# Designing a minibinder against a phosphoribosyltransferase domain-containing protein

The target was a phosphoribosyltransferase domain-containing protein from unclassified Bacillota.

Target sequence: MHIFIKKQNVGGHSLFKENRRGEPICLWCLRDLYHDATLFSLFDDRLKLCLDCQMKLTYKKIRFILDGVEVVSFFEYDKHISDLLILYKEHCDEALAPLFFDRVKKQINKEYREHTCIPLPSSSQKVAQRGFHHLHRMIDSLNLEVADVLIKTQDVKQAQLSKEARSHIDLVFEIKKDIDCSFKKVVLIDDVCTTGASLKAAAALISPYCKELCAITFAYHPLWKTKAA

Starting binder sequence: PTQFEVDLRILRDMIIILKPYVNEVAPLIERIERTIDEAERSGSDEDLAILAVQTQQLADLVEVVGFEIEDIVEFAELAKRRRAEERRRQ

A model of the two together, with the target as the first chain:
Amino acid sequence: MHIFIKKQNVGGHSLFKENRRGEPICLWCLRDLYHDATLFSLFDDRLKLCLDCQMKLTYKKIRFILDGVEVVSFFEYDKHISDLLILYKEHCDEALAPLFFDRVKKQINKEYREHTCIPLPSSSQKVAQRGFHHLHRMIDSLNLEVADVLIKTQDVKQAQLSKEARSHIDLVFEIKKDIDCSFKKVVLIDDVCTTGASLKAAAALISPYCKELCAITFAYHPLWKTKAA
Amino acid sequence: PTQFEVDLRILRDMIIILKPYVNEVAPLIERIERTIDEAERSGSDEDLAILAVQTQQLADLVEVVGFEIEDIVEFAELAKRRRAEERRRQ
């Protein structure tokens, strides 16, 4: 099957896939959709998944506390979610970006409509390798005020680092220079909460600049199920 | 297939997707009932904290079910309007 990826020409960042006849295919498994008549999103008819792939997105919302910050996460990180993230991040399949938050978009927009969204950064090296900022593309369809104020320390100091210092950089963020950081309510966003280390580091930097701080992620490592129950 | 047949298949698929979420509601309520029973026996603040988490999980589950149903209602209205328009052309 020859697959075409097309960008939306006006007002959108969504990508879609179609077969040689210009007919839609599943964004995840690439099967033809004519006989399945599937609808994934009422908001963007180009976001199409077959029924089998829709069933792989197992909604299992949890809430937990991470150093005094409430974290809400929507999907358990299982084999299917891992495969989807690998396709997106490692195989650089940008068309997948709007799938991740689409099913929970109504919830996110309702809960965080008064919050400023601060996405956790990717390194400039990973953005260059992929050709896009994976987290920014995931949140593009959300109706949130976005403040892109965090940067990885390695992007600031890389020209002066020894090999030992390079292993340290990936653990630290900074606030971008010349950005006014004065917020009321902040929601931090990341793709997966594994150990929570990245969220803790971002929260420590942002906490002095806001009255309320919480976080959301698309998915969570199963270890958080036992801490939420 | 006609647009009518396509729209009905979409509604069927939306119901198929909804069912697993609805089916989790009763088991979660049963788990909450068991935790209430344990809290009555223990008098424990820990059991009460677990109940607070479980009841929030129930609220979150029902909210998602509600959003899925809203989408089904919205699509059914769209399908109804499309069918009426199609009949005017015949």

No experiment stands behind these structures or binding outcomes; all are computed predictions.

## Helix 2 and its surroundings

The first design changed F to M at position 67 of the binder, and predicted binding was on par with the starting design, which remained the working design. F67, on helix 2, had rested against target K106 and Q107. Methionine only grazed Q107, and binder F75 lost touch with target L39. Those contacts could evidently loosen at little cost.

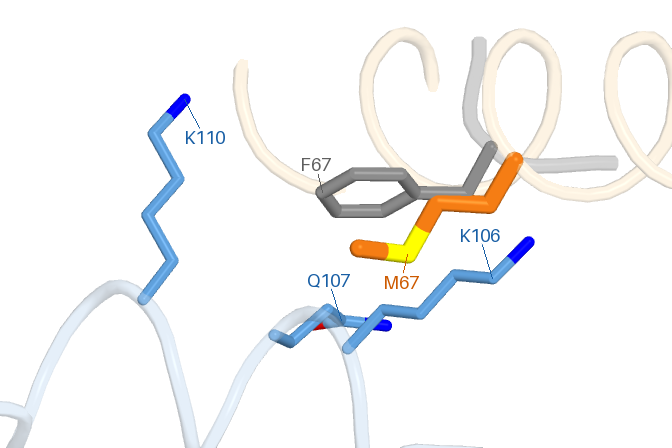
F to M at binder position 67 near target K106, Q107 and K110, with the old side chain gray, the new one orange and target residues blue. In every panel, a dashed line is a polar contact in that particular model; the text follows the consensus of the predictions, so the two can differ.

Once Q to S at position 57 was introduced, the predicted interaction was undermined. Q57 had made no lasting contact with the target, and the serine design could not be placed reliably, so the contacts do not explain the loss. Serine favors helices less than glutamine does, which may have mattered.

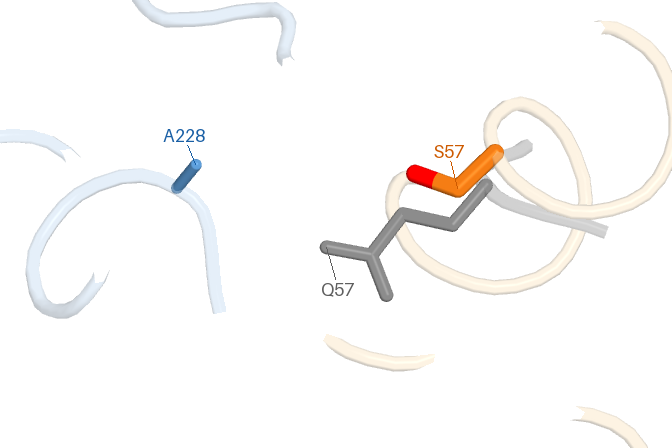
Q to S at binder position 57, with target A228.

With I to Q at position 10 and D to Q at position 60, the predicted verdict was severe impairment. I10, on helix 1, had nestled against target A37 and L39, while D60 had formed salt bridges with target K61 and R63. The new binding geometry was uncertain. Losing either the hydrophobic contact or the negative charge could have been responsible.

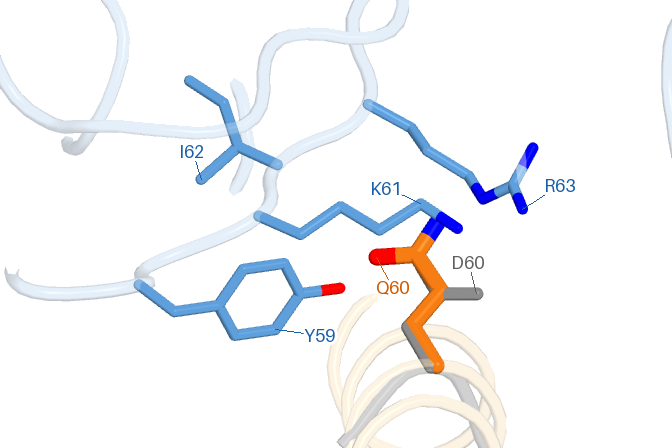
D to Q at binder position 60, overlaid on the earlier design's pose, with target Y59, K61 and R63.

When R to K at position 9, Q to K at position 56 and D to E at position 71 were applied, predicted binding went down. R9 had brushed target D36 and A37, Q56 had leaned on target R63, and D71 had touched target L42 while pairing with K106. No dependable placement emerged. A lysine beside R63 might be repelled, but that swap was not tested alone.

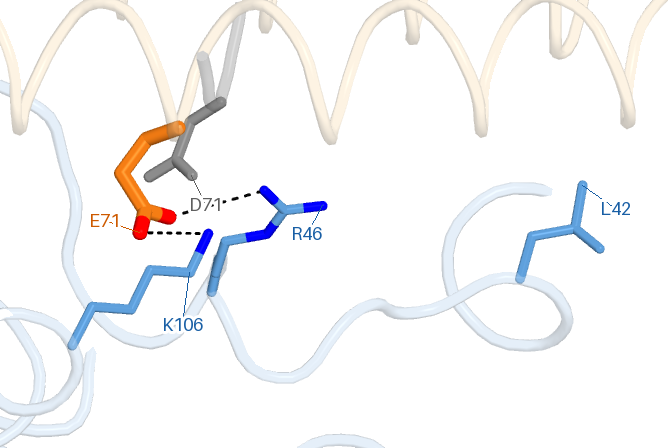
D to E at binder position 71, with target L42, R46 and K106.

Carrying Q to W at position 57 and E to F at position 63, the modelled complex appeared far less stable. Q57 had lacked a regular partner, and E63 had sat at the fringe of target K61 and K110. The new arrangement was unresolved, though bulky rings may have fitted poorly, and removing an acid near lysines may have cost some attraction.

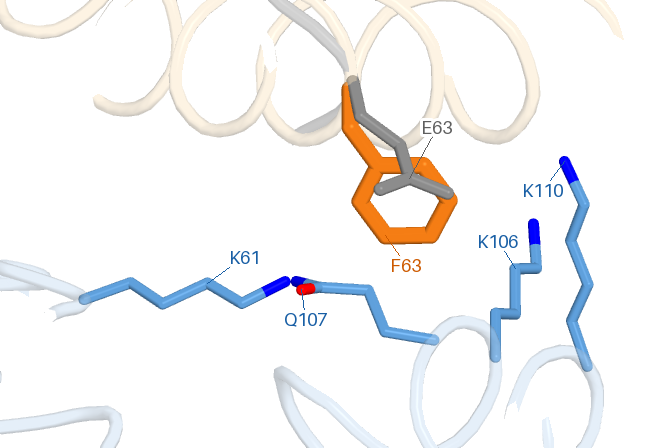
E to F at binder position 63, overlaid on the earlier design's pose, with target K61, K106, Q107 and K110.

The design with V to L at position 53, E to M at position 68 and E to K at position 70 had lower predicted affinity. V53 had touched target A229, E68 had paired with target R103, and E70 had lain just within reach of target K106. Its position on the target was uncertain. Together the swaps made the binder more positive opposite a basic surface, a plausible but unproven cause.

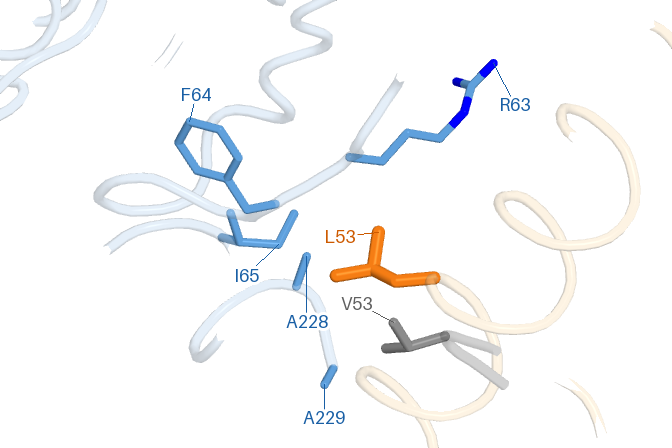
V to L at binder position 53, with target R63, A228 and A229.

Predicted binding after F to I at position 67 was worse than that of the working design, still the starting sequence. The contacts with target K106 and Q107 gave way to an ill-defined complex. Since methionine had been tolerated, a ring seemed unnecessary. Isoleucine branches close to the backbone and may have lacked the reach or flexibility needed here.

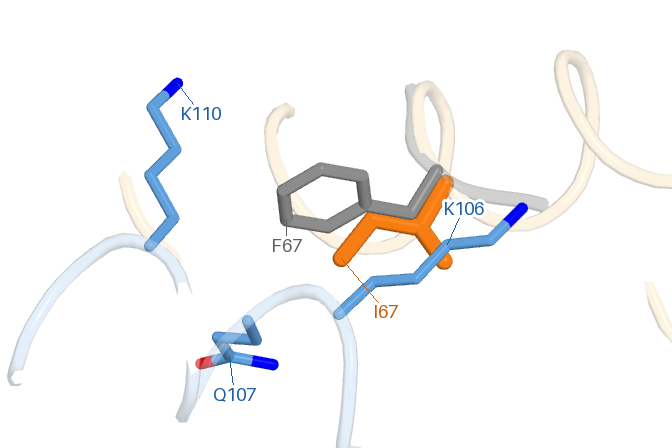
F to I at binder position 67, with target K106, Q107 and K110.

## The target's Y59 region and its flanks

Once R to I at position 9 and V to F at position 64 were made, the predicted interaction was greatly strengthened, and this became the working design. Where R9 had only skimmed target D36 and A37, I9 settled against target Y34. Binder F64 kept valine's contact with target Y59 and also reached R103, while binder I17 gained target M55. Both swaps plausibly buried more nonpolar surface, but their contributions could not be separated.

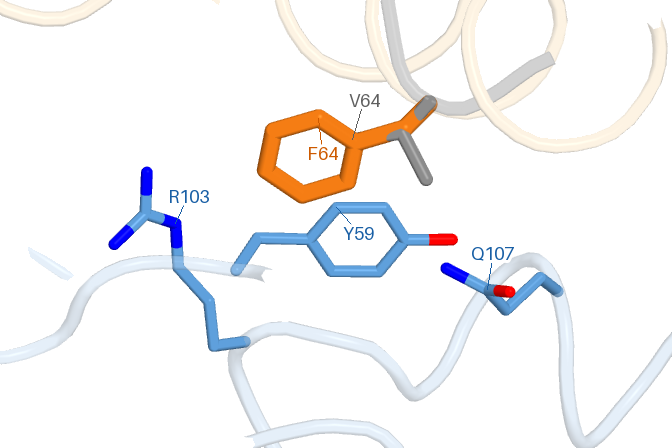
V to F at binder position 64, with target Y59, R103 and Q107.

With E to Y at position 63 and E to L at position 74, the predictions pointed to severe impairment. In the working design, E63 formed a salt bridge with target K110, and E74 with target K106. Neither replacement could pair by charge, and the binder no longer had a trustworthy placement. This echoed the earlier aromatic swap at position 63, although neither was made alone.

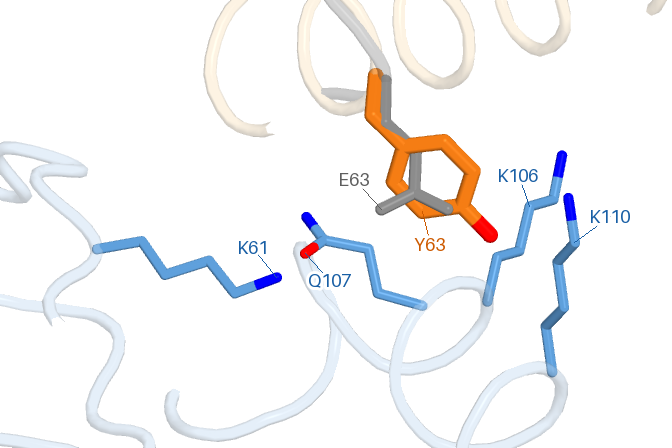
E to Y at binder position 63, with target K61, K106, Q107 and K110.

Applying Q to Y at position 56, E to Y at position 68 and F to E at position 75 sent predicted binding down. Y56 largely withdrew from target R63, and Y68 had no persistent contact to replace the salt bridge to target R103. E75 traded nonpolar contact with target L42 for a salt bridge to R46.

The binder also shifted. Its P1 and Q3 met target A37 and F40, its E63 switched from target K110 to K61, and its E70 parted from target K106. The new contacts apparently did not repay the losses.

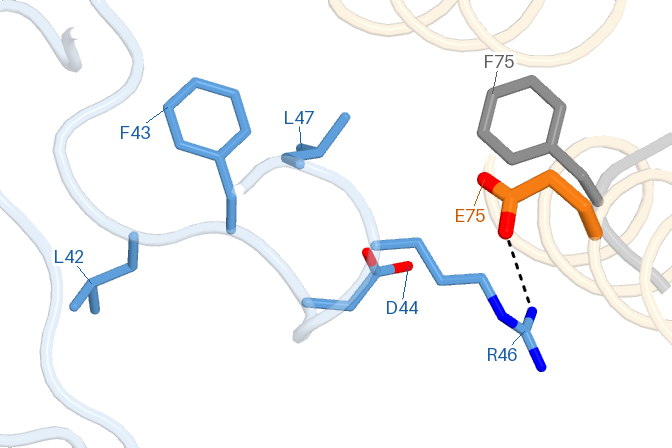
F to E at binder position 75, with target L42, F43, R46 and L47.

Carrying I to E at position 17 alone, the modelled complex appeared much less stable. I17 had fitted against target L51, Q54 and M55. Glutamate kept Q54 and formed a salt bridge with target R103, but gave up L51 and M55. The likely lesson was that a salt bridge could not replace hydrophobic packing at this spot.

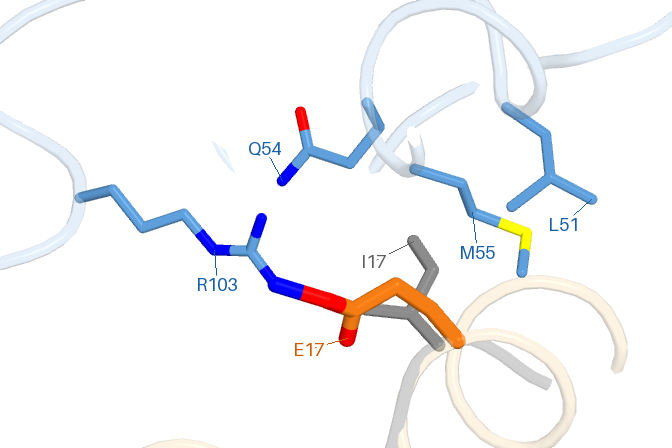
I to E at binder position 17, with target L51, Q54, M55 and R103.

For D to Q at position 60 with F to W at position 75, predicted affinity was far lower. Q60 still touched target K61 but lost the salt bridges to K61 and R63, and W75 moved from target L42 to F40 and L47. Binder Q56 let go of target R63, E63 again turned from K110 to K61, and E70 lost K106. Both designs containing Q60 had fared very poorly, which cast suspicion on the missing charge without isolating it.

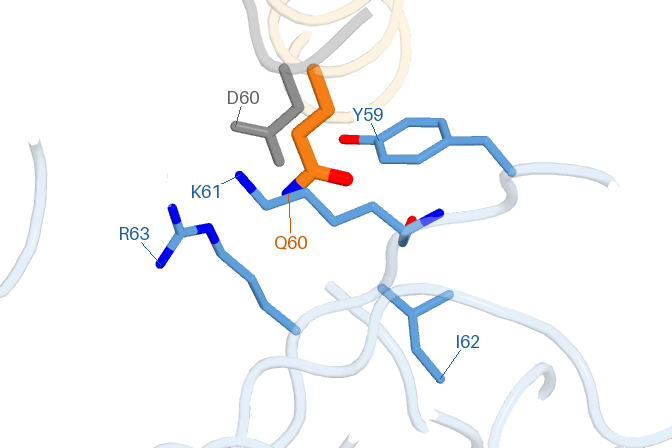
D to Q at binder position 60, with target Y59, K61 and R63.

## Along helix 1

Predicted binding after M to E at position 14 was better, and this design took over as the working design. M14 had held no consistent target contact, whereas E14 lay against target L42. Binder D71 and E74 both picked up target F43, though E74 lost its salt bridge to K106. These contacts explained the gain only partly; extra negative charge may also have suited the target's basic surface.

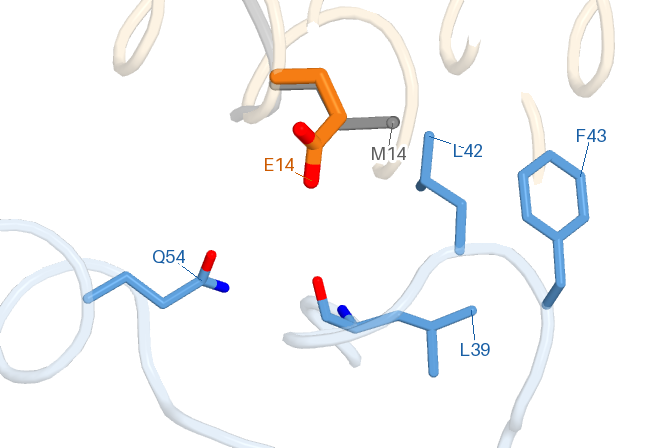
M to E at binder position 14, with target L39, L42, F43 and Q54.

Once I to E at position 16, I to K at position 17 and Y to T at position 21 were made, the predicted interaction was weakened. E16 only skirted target L51 and M55, where isoleucine had sat firmly against L51. K17 hydrogen-bonded to target Q54 but abandoned L51 and M55 and brought its positive charge close to R103. T21 lost tyrosine's packing against target Y59 and the hydrogen bond to its backbone.

The binder moved, with I10 exchanging target L39 for L47 and P20 gaining target M55, while D13 and E14 lost target T38 and L42, respectively. No single swap could be blamed, but either charge at position 17 had now accompanied a loss.

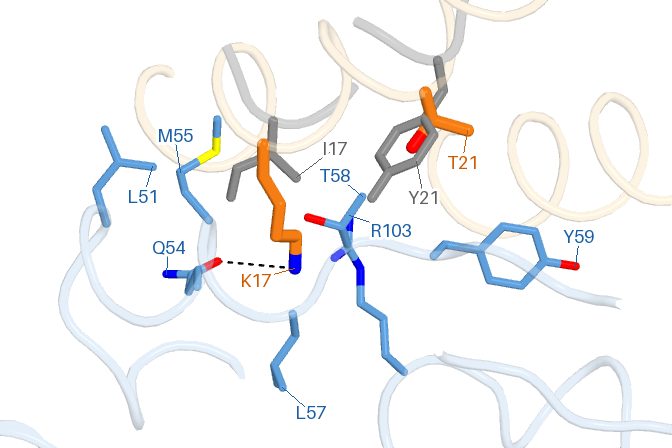
I to K at binder position 17 and Y to T at position 21, with target L51, Q54, M55, Y59 and R103.

With D to N at position 13, P to F at position 20 and E to L at position 68, the predicted verdict was improvement, and all three were kept. N13 stayed against target L51 and exchanged a hydrogen bond to T38 for bonds to D36 and the A37 backbone. Unlike aspartate, it could donate hydrogen bonds and approach D36 without repulsion. F20 covered target M55 and T58, where proline had scarcely reached M55, and removing proline may have steadied the helix. L68 only brushed target R103, as E68 had by then.

Binder P1 moved from target H35 to Y34, I9 gained H35, and V6 gained L47, while E14 lost L42 and D71 lost F43. The credit belonged to the combination.

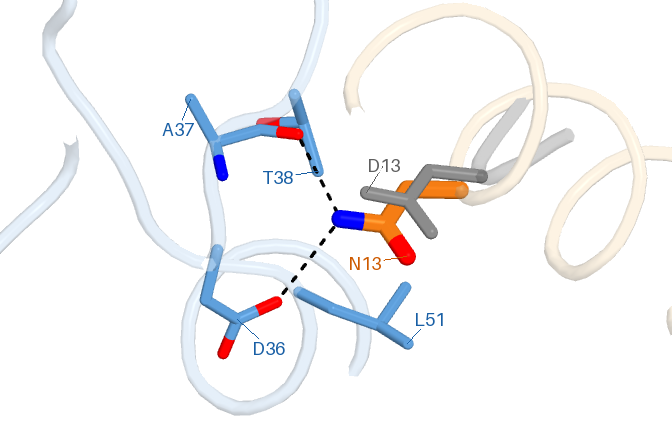
D to N at binder position 13, with target D36, A37, T38 and L51.

## The whole interface

That design was the best overall, with far better predicted binding than the start and a confidently modelled interface. It carried I9, N13, E14, F20, F64 and L68. In this complex, E14 formed a salt bridge with target R103 and a hydrogen bond to the L39 backbone.

Final binder sequence: PTQFEVDLIILRNEIIILKFYVNEVAPLIERIERTIDEAERSGSDEDLAILAVQTQQLADLVEFVGFLIEDIVEFAELAKRRRAEERRRQ

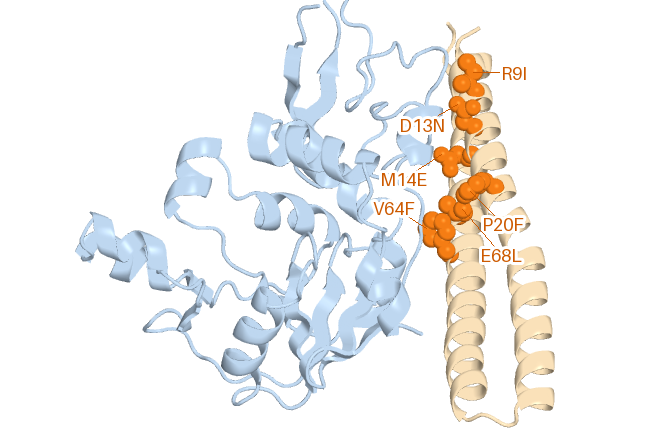
The final complex, with the target pale blue, the binder pale orange and side chains that differ from the start as orange spheres.

On helix 1, the predictions favor nonpolar side chains at binder positions 9 and 10 against the target's loop from Y34 to L39, with a neutral hydrogen-bond donor at 13 and glutamate at 14. They favor hydrophobic residues at 16, 17 and 20 over target L51 and M55, and aromatic residues at 21 and 64 against target Y59.

On helix 2, they favor acids facing the target's basic residues: D60 for K61 and R63, and E70, D71 and E74 for K106. They also favor keeping Q57 and E63, phenylalanine or methionine at 67, and phenylalanine at 75 near target L39 and L42.

The clearest things to avoid, each predicted to weaken binding alone, are glutamate at 17, serine at 57 and isoleucine at 67. Combined swaps also argue against neutralizing D60, placing rings at 63, or adding lysines opposite the target's positive charges.